# Tuning a minibinder against a sigma-E family factor

The starting design is a 65-residue minibinder with three helices, and it has no reliably predicted seat on its target, an Actinomycetes RNA polymerase sigma-70 factor of the sigma-E family. All structures and binding changes here come from computation, not from experiment.

Target sequence: MTEFDTFARRELDGLLRYATVLTGDPDLARDLVQDVMVKAFRRWSLVSAADNQRAYVRTMVTRAFLSWRRSWAVRHVVLPFDELPEGPPTGDHAGAIAERDDALQRLRGLPRRQRSVLVLRYFERLTDNEIAEVLGCSPVTVRGYASRALATLRADPHPDFAVTSSIKEHS

Starting design: MEDVDEFLDDPPKDDKENKKAFKKLHKKYKKEWKKGNLSDEEKIAVSVLFLLYGVFLDLYGDDED

Folding the sequences together gives this model.
């Protein structure tokens, strides 16, 4: 078994989950990961030399996502929530699934660069400088994206408090 | 509440410390929410924390629960 095969077996599942959160689209996530894993195989000497191989490959996915945009509008028009996996629930069933689906839906409402900044900061725990390198912008711009994303989540048209308060008052 | 803002602005980079901080804040503010001890502004900020916690806890896997 090659060194790349060992890496792929170790990281593939997590990479698919990362890409699904990033894209909001399981089919797009699979396509991006497939393309990236092929490139990682061809460029294994670069990937294997990286200080953090996981972050290197996830950066490749993020950049592929940001550059893929031209065909996204067509898929979005046809099916906004199309083709969610029909797999069985995982972990704590009803409660965990509901919280996860709500969180993913709110992230999908963010512009792609803002969403990418949140995912890179909180999931990959990258510094603003590292995120800037991934996105091809300045660290000041990264902080701006993060600030706007967090402000958007706080100012959601249906903030959790407002919706929750209305529901609780029906009892 | 300063603790939630501090975490969101500069989360720990180490995996273990990050998970520990998320869990600690989530447990603390889930309790305060149930008690009705959070203002409207605090609920908005905490809901952002809960959103991120839910997504990234699922993505972290099953280290605990």
């Amino acid at each position: 078994m090659t060194e790349f095969d060992t890496f792929a077996r170790r990281e593939l599942d997590g990479l698919l989950r990362y890409a699904t959160v990033l894209t909001g689209d399981p089919d797009l996530a699979r396509d991006l990961v497939q393309d990236v894993m092929v490139k990682a195989f061809r460029r294994w000497s670069l990937v294997s030399a990286a200080d953090n191989q996981r972050a290197y490959v996830r950066t490749m996915v993020t950049r592929a996502f940001l550059s893929w945009r031209r065909s996204w509008a067509v898929r979005h028009v046809v099916l906004p929530f199309d083709e969610l996996p029909e797999g069985p629930p995982t972990g704590d069933h009803a409660g965990a699934i509901a919280e996860r689906d709500d969180a993913l839906q709110r992230l999908r409402g963010l512009p792609r660069r803002q969403r990418s900044v949140l995912v890179l900061r909180y999931f990959e725990r990258l510094t603003d400088n590292e995120i800037a390198e991934v996105l091809g912008c300045s660290p000041v711009t990264v902080r701006g994206y993060a600030s706007r994303a967090l402000a958007t989540l706080r100012a959601d048209p249906h903030p959790d408090f407002a919706v929750t308060s209305s529901i609780k008052e029906h009892s | 509440m300063e603790d939630v803002d501090e975490f969101l602005d500069d989360p720990p980079k180490d995996d273990k410390e990050n998970k520990k901080a998320f869990k600690k804040l989530h447990k603390k503010y889930k309790k305060e929410w149930k008690k009705g001890n959070l203002s409207d502004e605090e609920k908005i900020a905490v809901s952002v924390l809960f959103l991120l916690y839910g997504v990234f806890l699922d993505l972290y896997g099953d280290d605990e629960d």

Each candidate makes one or two swaps in the template, the best binder so far, and is compared with it. Swaps carry forward only when a candidate becomes the template.

## D5L

The binder's Asp5, in helix 1, has no assignable partner. In the prediction, D5L probably makes no difference to binding. The pose stays uncertain, so no contacts explain the result.

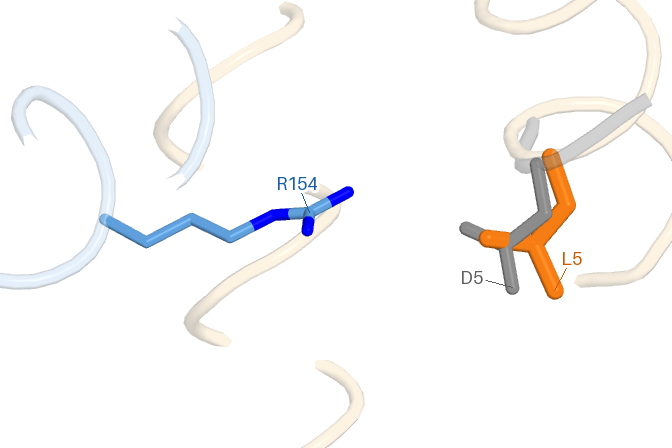
D5L near target Arg154, with the old side chain gray, the new one orange and target residues blue. Throughout, dashed lines are the polar contacts of just the one model drawn; a bond that most other predictions lack is treated as absent in the text.

## D9A+A45T

The binder's Asp9 lies in helix 1 and Ala45 in helix 3, both without defined partners. Should D9A+A45T be made, recognition of the target is predicted to improve, and this candidate becomes the template.

A pose emerges, with Ala9 grazing target Arg121 and Thr45 grazing target Arg154. Such light contacts hardly explain the gain, and neither swap can be credited alone.

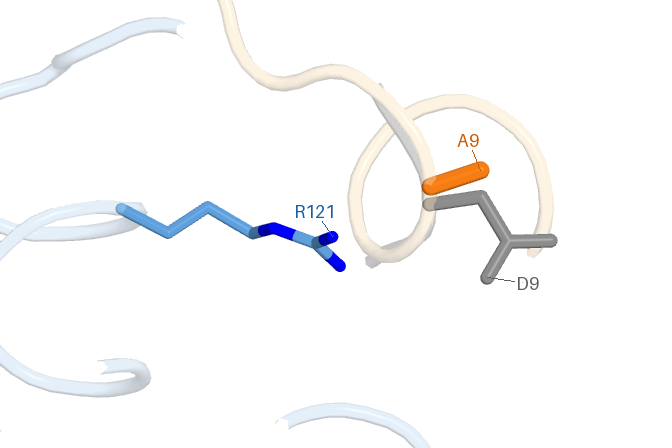
D9A beside target Arg121.

## A9Y+N18Q

The binder's Ala9 grazes target Arg121, while Asn18, in helix 2, rests against target Arg125. As long as A9Y+N18Q is included, the binder is expected to underperform the template.

The pose becomes uncertain again. Both side chains grow, and either might disturb the fit.

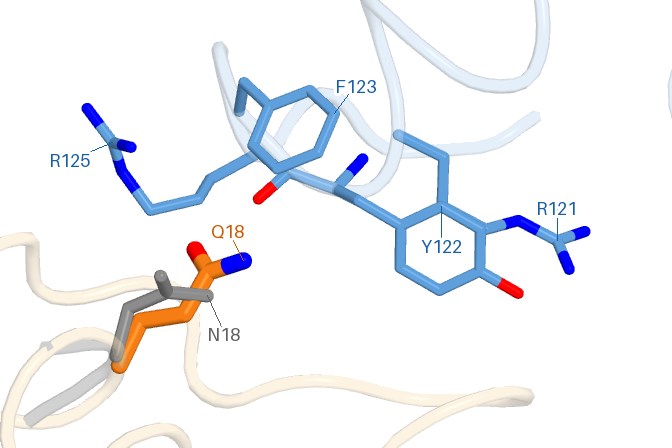
N18Q overlaid on the template's pose, with target Arg121, Tyr122, Phe123 and Arg125.

## D58M

The binder's Asp58, in helix 3, forms a salt bridge with target Arg100. D58M probably improves predicted binding by a wide margin, and it enters the template.

Met58 gives up that bridge to lie against target Val21 and Leu104, which suggests that a flexible, nonpolar chain suits this hydrophobic patch better than a charge. Binder Lys13 and Asn18 gain hydrogen bonds to target Arg125 and Tyr122, respectively, while binder Tyr60 loses one to that arginine.

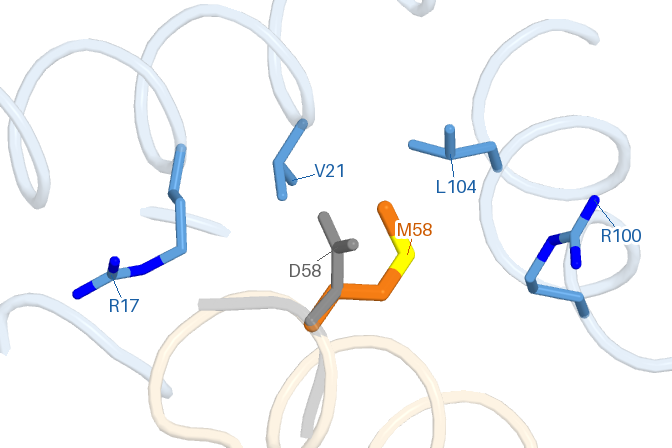
D58M among target Arg17, Val21, Arg100 and Leu104.

## D5W

The binder's Asp5 now brushes target Arg154. Should D5W be made, modelled recognition will deteriorate.

Trp5 leans on the arginine, and binder Ser47 meets target Phe161. The added contact does not pay, perhaps because a large ring stays partly exposed or a favorable negative charge is gone.

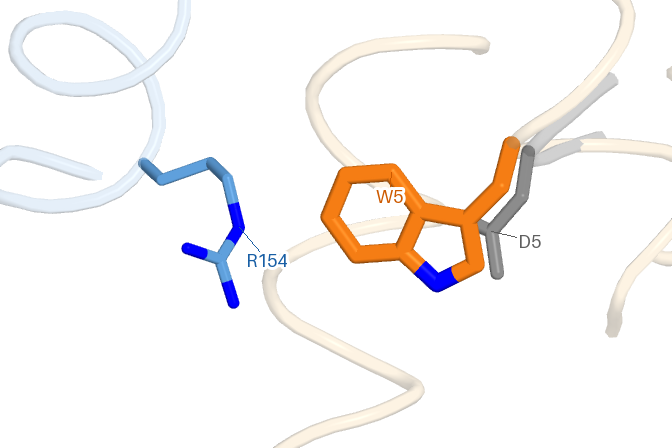
D5W beside target Arg154.

## F7Y+A9I

In binder helix 1, Phe7 lies against target Tyr122 and Ala9 skims target Arg121. With F7Y+A9I included, the binder is predicted to fall far behind the template.

Both new residues keep the same partners, so the contacts leave the drop unexplained. The added hydroxyl may be awkward to bury, or the beta-branched isoleucine may strain the helix.

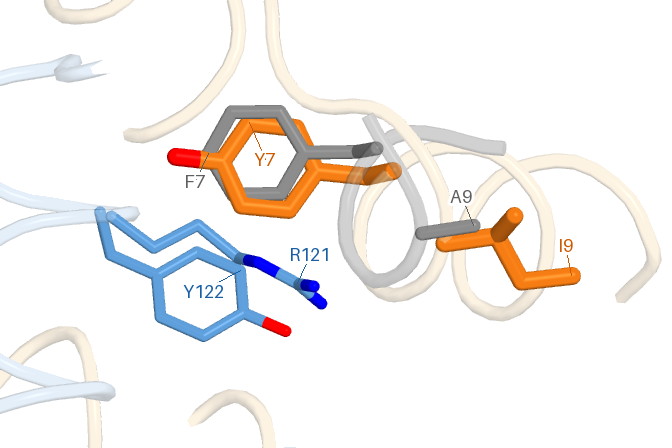
F7Y+A9I with target Arg121 and Tyr122.

## A9L+L59F

The binder's Ala9 skims target Arg121. Its Leu59, in helix 3, nestles among target Arg17, Val21 and Phe123, with a backbone hydrogen bond to Arg17. A9L+L59F probably impairs computed binding severely.

Leu9 adds no contact. Phe59 loses both the hydrogen bond and target Phe123, and binder Asn18 loses its bond to target Tyr122. A flat ring may fit poorly where leucine sat, although bulk at position 9 is again a suspect.

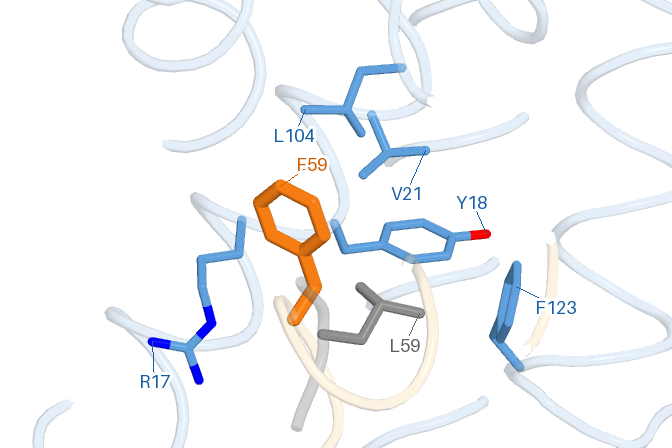
L59F among target Arg17, Tyr18, Val21, Leu104 and Phe123.

## P11W

The binder's Pro11, in the loop after helix 1, sits against target Arg121 and Tyr122. Should P11W be made, recognition is expected to deteriorate sharply.

Trp11 keeps contact with target Tyr122 and hydrogen-bonds to its backbone. However, binder Lys13 and Asp15 stop packing against target Arg125, and Lys13 also leaves target Thr127. Proline's rigid ring likely shapes the loop so that its neighbors can reach their partners.

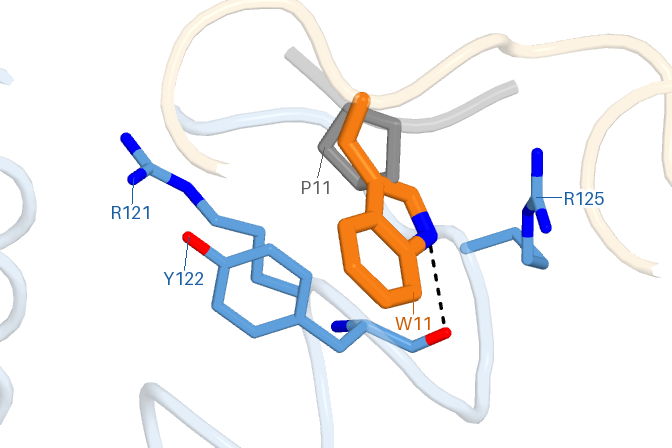
P11W with target Arg121, Tyr122 and Arg125.

## V48E+L51V

In binder helix 3, Val48 touches target Leu153 and Arg154, and Leu51 touches target Ala103, Arg106, Leu107 and Leu153. As long as it carries V48E+L51V, the binder is predicted to trail the template.

Glu48 forms a salt bridge with target Arg154 and trades target Leu153 for Leu150, while the shorter Val51 misses target Leu107. The new charge pair apparently cannot make up for thinner hydrophobic packing.

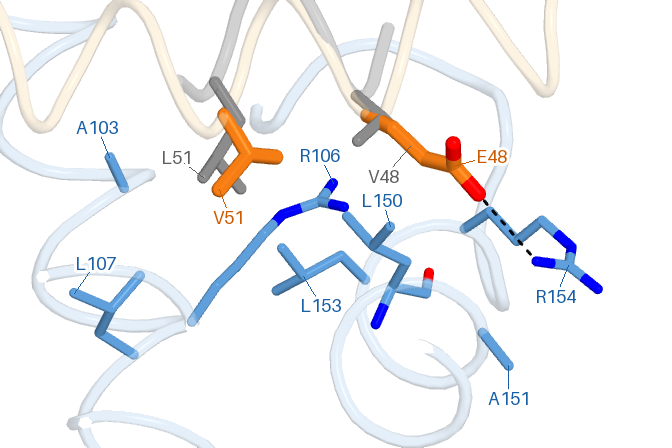
V48E+L51V with target Ala103, Arg106, Leu107, Leu150, Leu153 and Arg154.

## D15F+G54I

The binder's Asp15, in helix 2, forms a salt bridge with target Arg125, and Gly54, in helix 3, just reaches target Ala103. D15F+G54I probably improves modelled binding, and both swaps join the template.

Phe15 lies against the arginine, while Ile54 spans target Glu99, Arg100, Ala103 and Ile167. Binder Phe56 and Tyr60 gain contacts with target Phe123 and Glu124, though binder Asn18 and Leu51 each give up an interaction. Filling the space beside glycine plausibly helps, but the phenylalanine may also contribute.

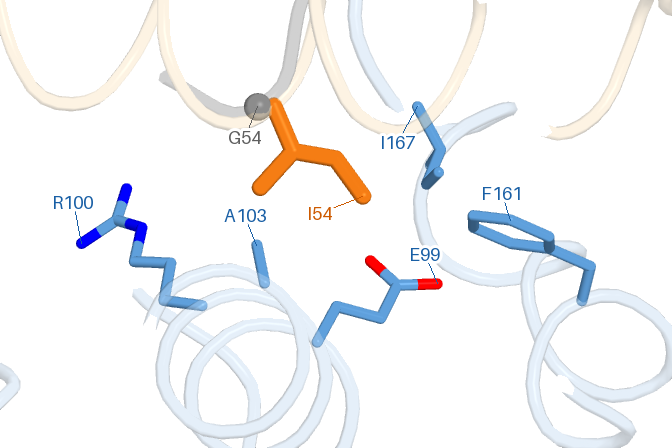
G54I among target Glu99, Arg100, Ala103, Phe161 and Ile167.

## K13Y+K34E

The binder's loop residue Lys13 runs along target Arg125, Leu126 and Thr127, while Lys34, in helix 2, has no lasting partner. Should K13Y+K34E be made, predicted recognition will deteriorate greatly.

Tyr13 retains the backbone hydrogen bond to target Arg125 but packs only against Thr127, and binder Leu8 leaves target Tyr122. Lysine's flexible chain may follow this target loop better than a ring, though the charge reversal at position 34 could also matter.

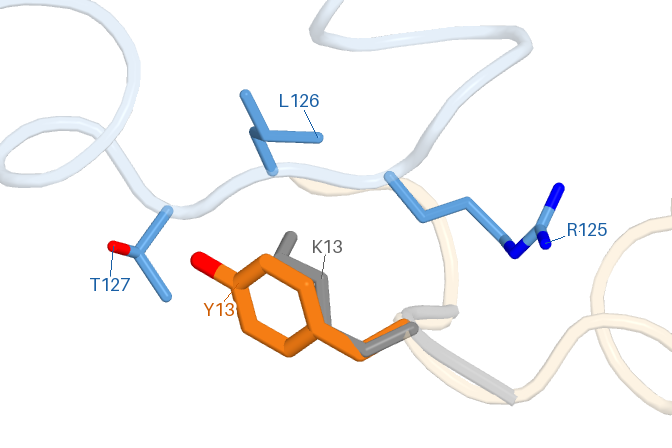
K13Y beside target Arg125, Leu126 and Thr127.

## I44Q+L51F

In binder helix 3, Ile44 rests on target Arg154, and Leu51 now meets target Arg106 and Phe161. With I44Q+L51F included, the binder is expected to track the template closely, so the template stays.

Gln44 only brushes target Arg154 and Pro157, whereas Phe51 reaches target Ala103, Arg106, Leu107 and Leu153. The ring seems to take over contacts from binder Ile54 and Val55, so gains and losses may cancel.

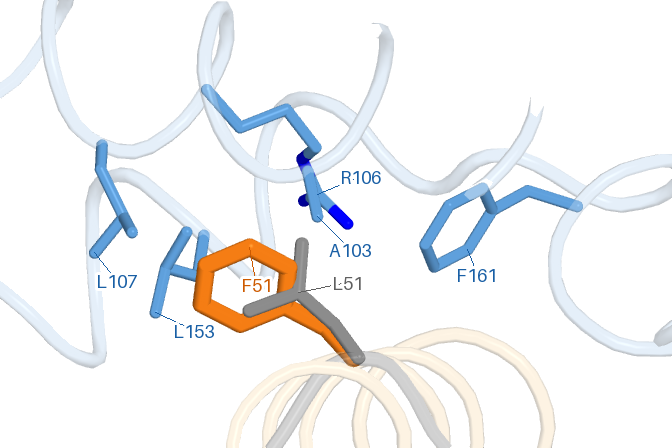
L51F among target Ala103, Arg106, Leu107, Leu153 and Phe161.

## F15R+F22V

In binder helix 2, Phe15 covers target Arg125 and Phe22 meets target Phe123. F15R+F22V probably impairs predicted binding heavily.

Neither replacement keeps a steady hold on the target. Arg15 may be repelled by the target arginine, and Val22 is likely too short. A new salt bridge between binder Lys34 and target Glu169 does not compensate.

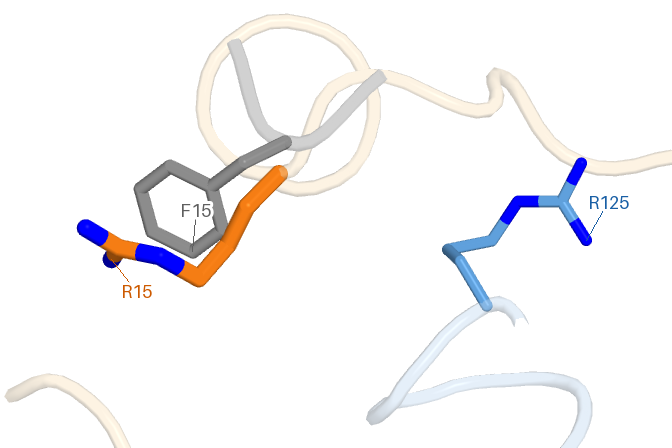
F15R near target Arg125.

## A9S+M58W

The binder's Ala9 grazes target Arg121 and Tyr122, and Met58 now lies against target Arg100 and Leu104. Should A9S+M58W be made, computed recognition will continue about unaltered, and neither swap is kept.

Ser9 sits much as alanine does. Trp58 adds target Arg17, Thr20, Val21 and Pro85, and its backbone bonds to Arg17 in place of binder Leu59. Binder Phe22 and Leu52 lose target Phe123, which may offset the broader coverage.

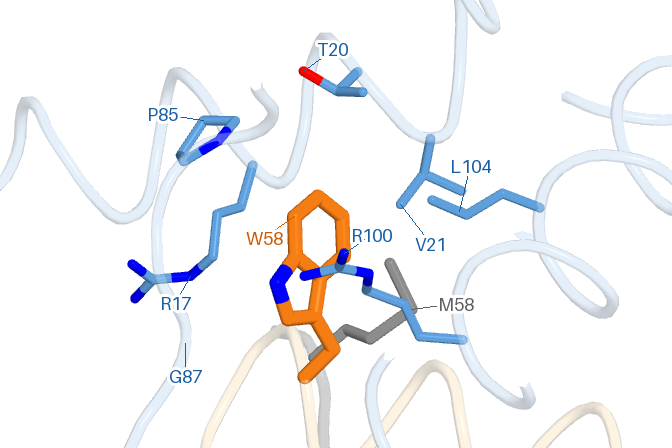
M58W among target Arg17, Thr20, Val21, Pro85, Arg100 and Leu104.

## K13W+M58K

The binder's Lys13 follows the target loop from Arg125 to Thr127, and Met58 covers target Arg100 and Leu104. As long as K13W+M58K is included, the binder is predicted to underperform the template by far.

Trp13 loses the backbone hydrogen bond and nearly all contact. Lys58 forms a salt bridge with target Asp101, while binder Leu59 stops packing against target Arg17. The loosened loop, a charge beside the hydrophobic patch, or both could be responsible.

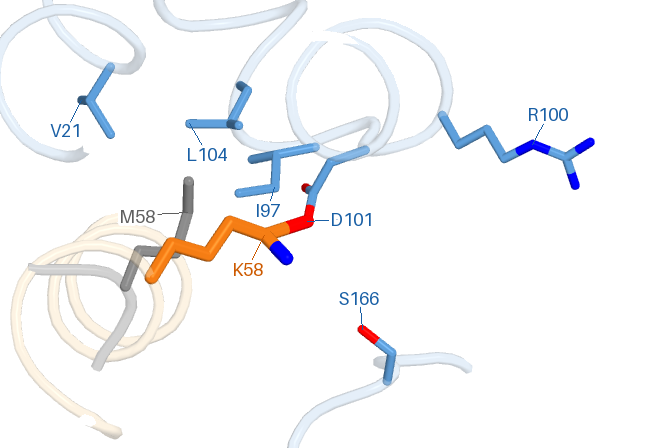
M58K with target Val21, Arg100, Asp101 and Leu104.

## I54G+V55L

In binder helix 3, Ile54 spans target Glu99, Arg100, Ala103 and Ile167, and Val55 touches target Val21, Leu107 and Phe123. I54G+V55L probably impairs modelled binding.

Gly54 makes no lasting contact, while Leu55 keeps valine's partners and adds target Ala103. This fits the idea that position 54 needs bulk, although the accompanying swap prevents a clean test.

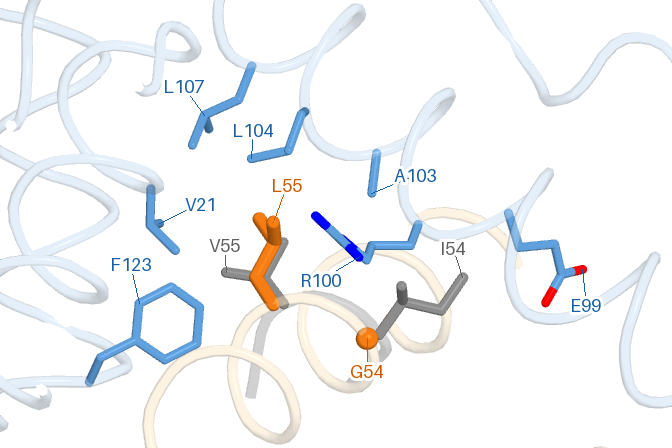
I54G+V55L with target Val21, Glu99, Arg100, Ala103, Leu107 and Phe123.

## K30S+E64Q

The binder's Lys30, in helix 2, brushes target Ile167 and Lys168, and Glu64, in the tail, has no regular partner. Should K30S+E64Q be made, recognition is expected to stay much the same, and the template stands.

Neither new residue engages the target steadily, which suggests that both positions are peripheral.

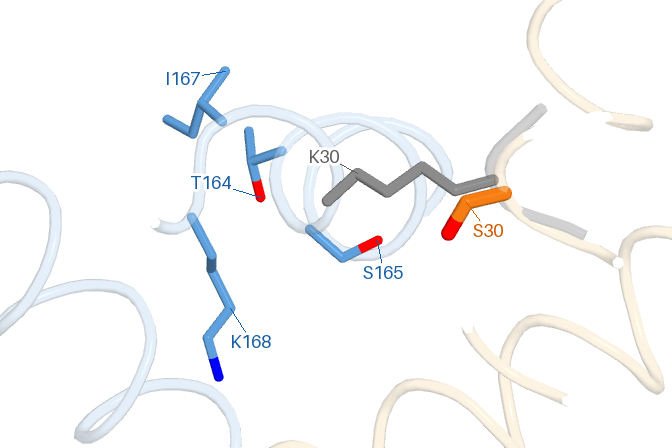
K30S near target Thr164, Ser165, Ile167 and Lys168.

## The resulting design

The best design carries D9A+D15F+A45T+G54I+D58M. It has a confidently modelled interface and is predicted to bind far better than the start.

Final sequence: MEDVDEFLADPPKDFKENKKAFKKLHKKYKKEWKKGNLSDEEKITVSVLFLLYIVFLMLYGDDED

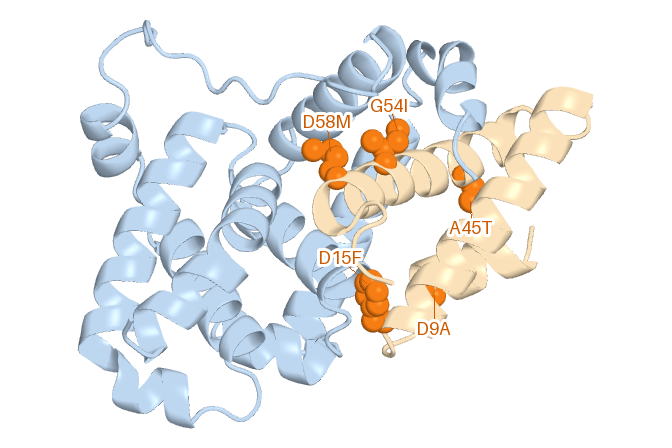
The whole final complex, with the target pale blue, the binder pale orange and side chains that differ from the start as orange spheres.

## What this target wants from a binder

The predictions favor a nonpolar face on binder helix 3. Its Val48, Leu51, Ile54, Val55, Met58 and Leu59 cover a target surface that includes Val21, Ala103, Leu104, Leu107, Phe123 and Leu153. The clearest preference is methionine over aspartate at position 58. Paired swaps suggest a bulky aliphatic chain at 54 and leucine at 59, with room for aromatic rings at 51 and 58.

Along target Arg121 to Thr127, the predictions favor a binder with rigid proline at 11 and, on paired evidence, flexible lysine at 13 and phenylalanines at 15 and 22. Position 9 appears best kept small.

They disfavor large rings at binder loop positions 11 and 13, tryptophan at 5, and charges on the nonpolar face, even when those charges form salt bridges. Added contact is not enough in itself, especially when it pulls neighboring residues off the target.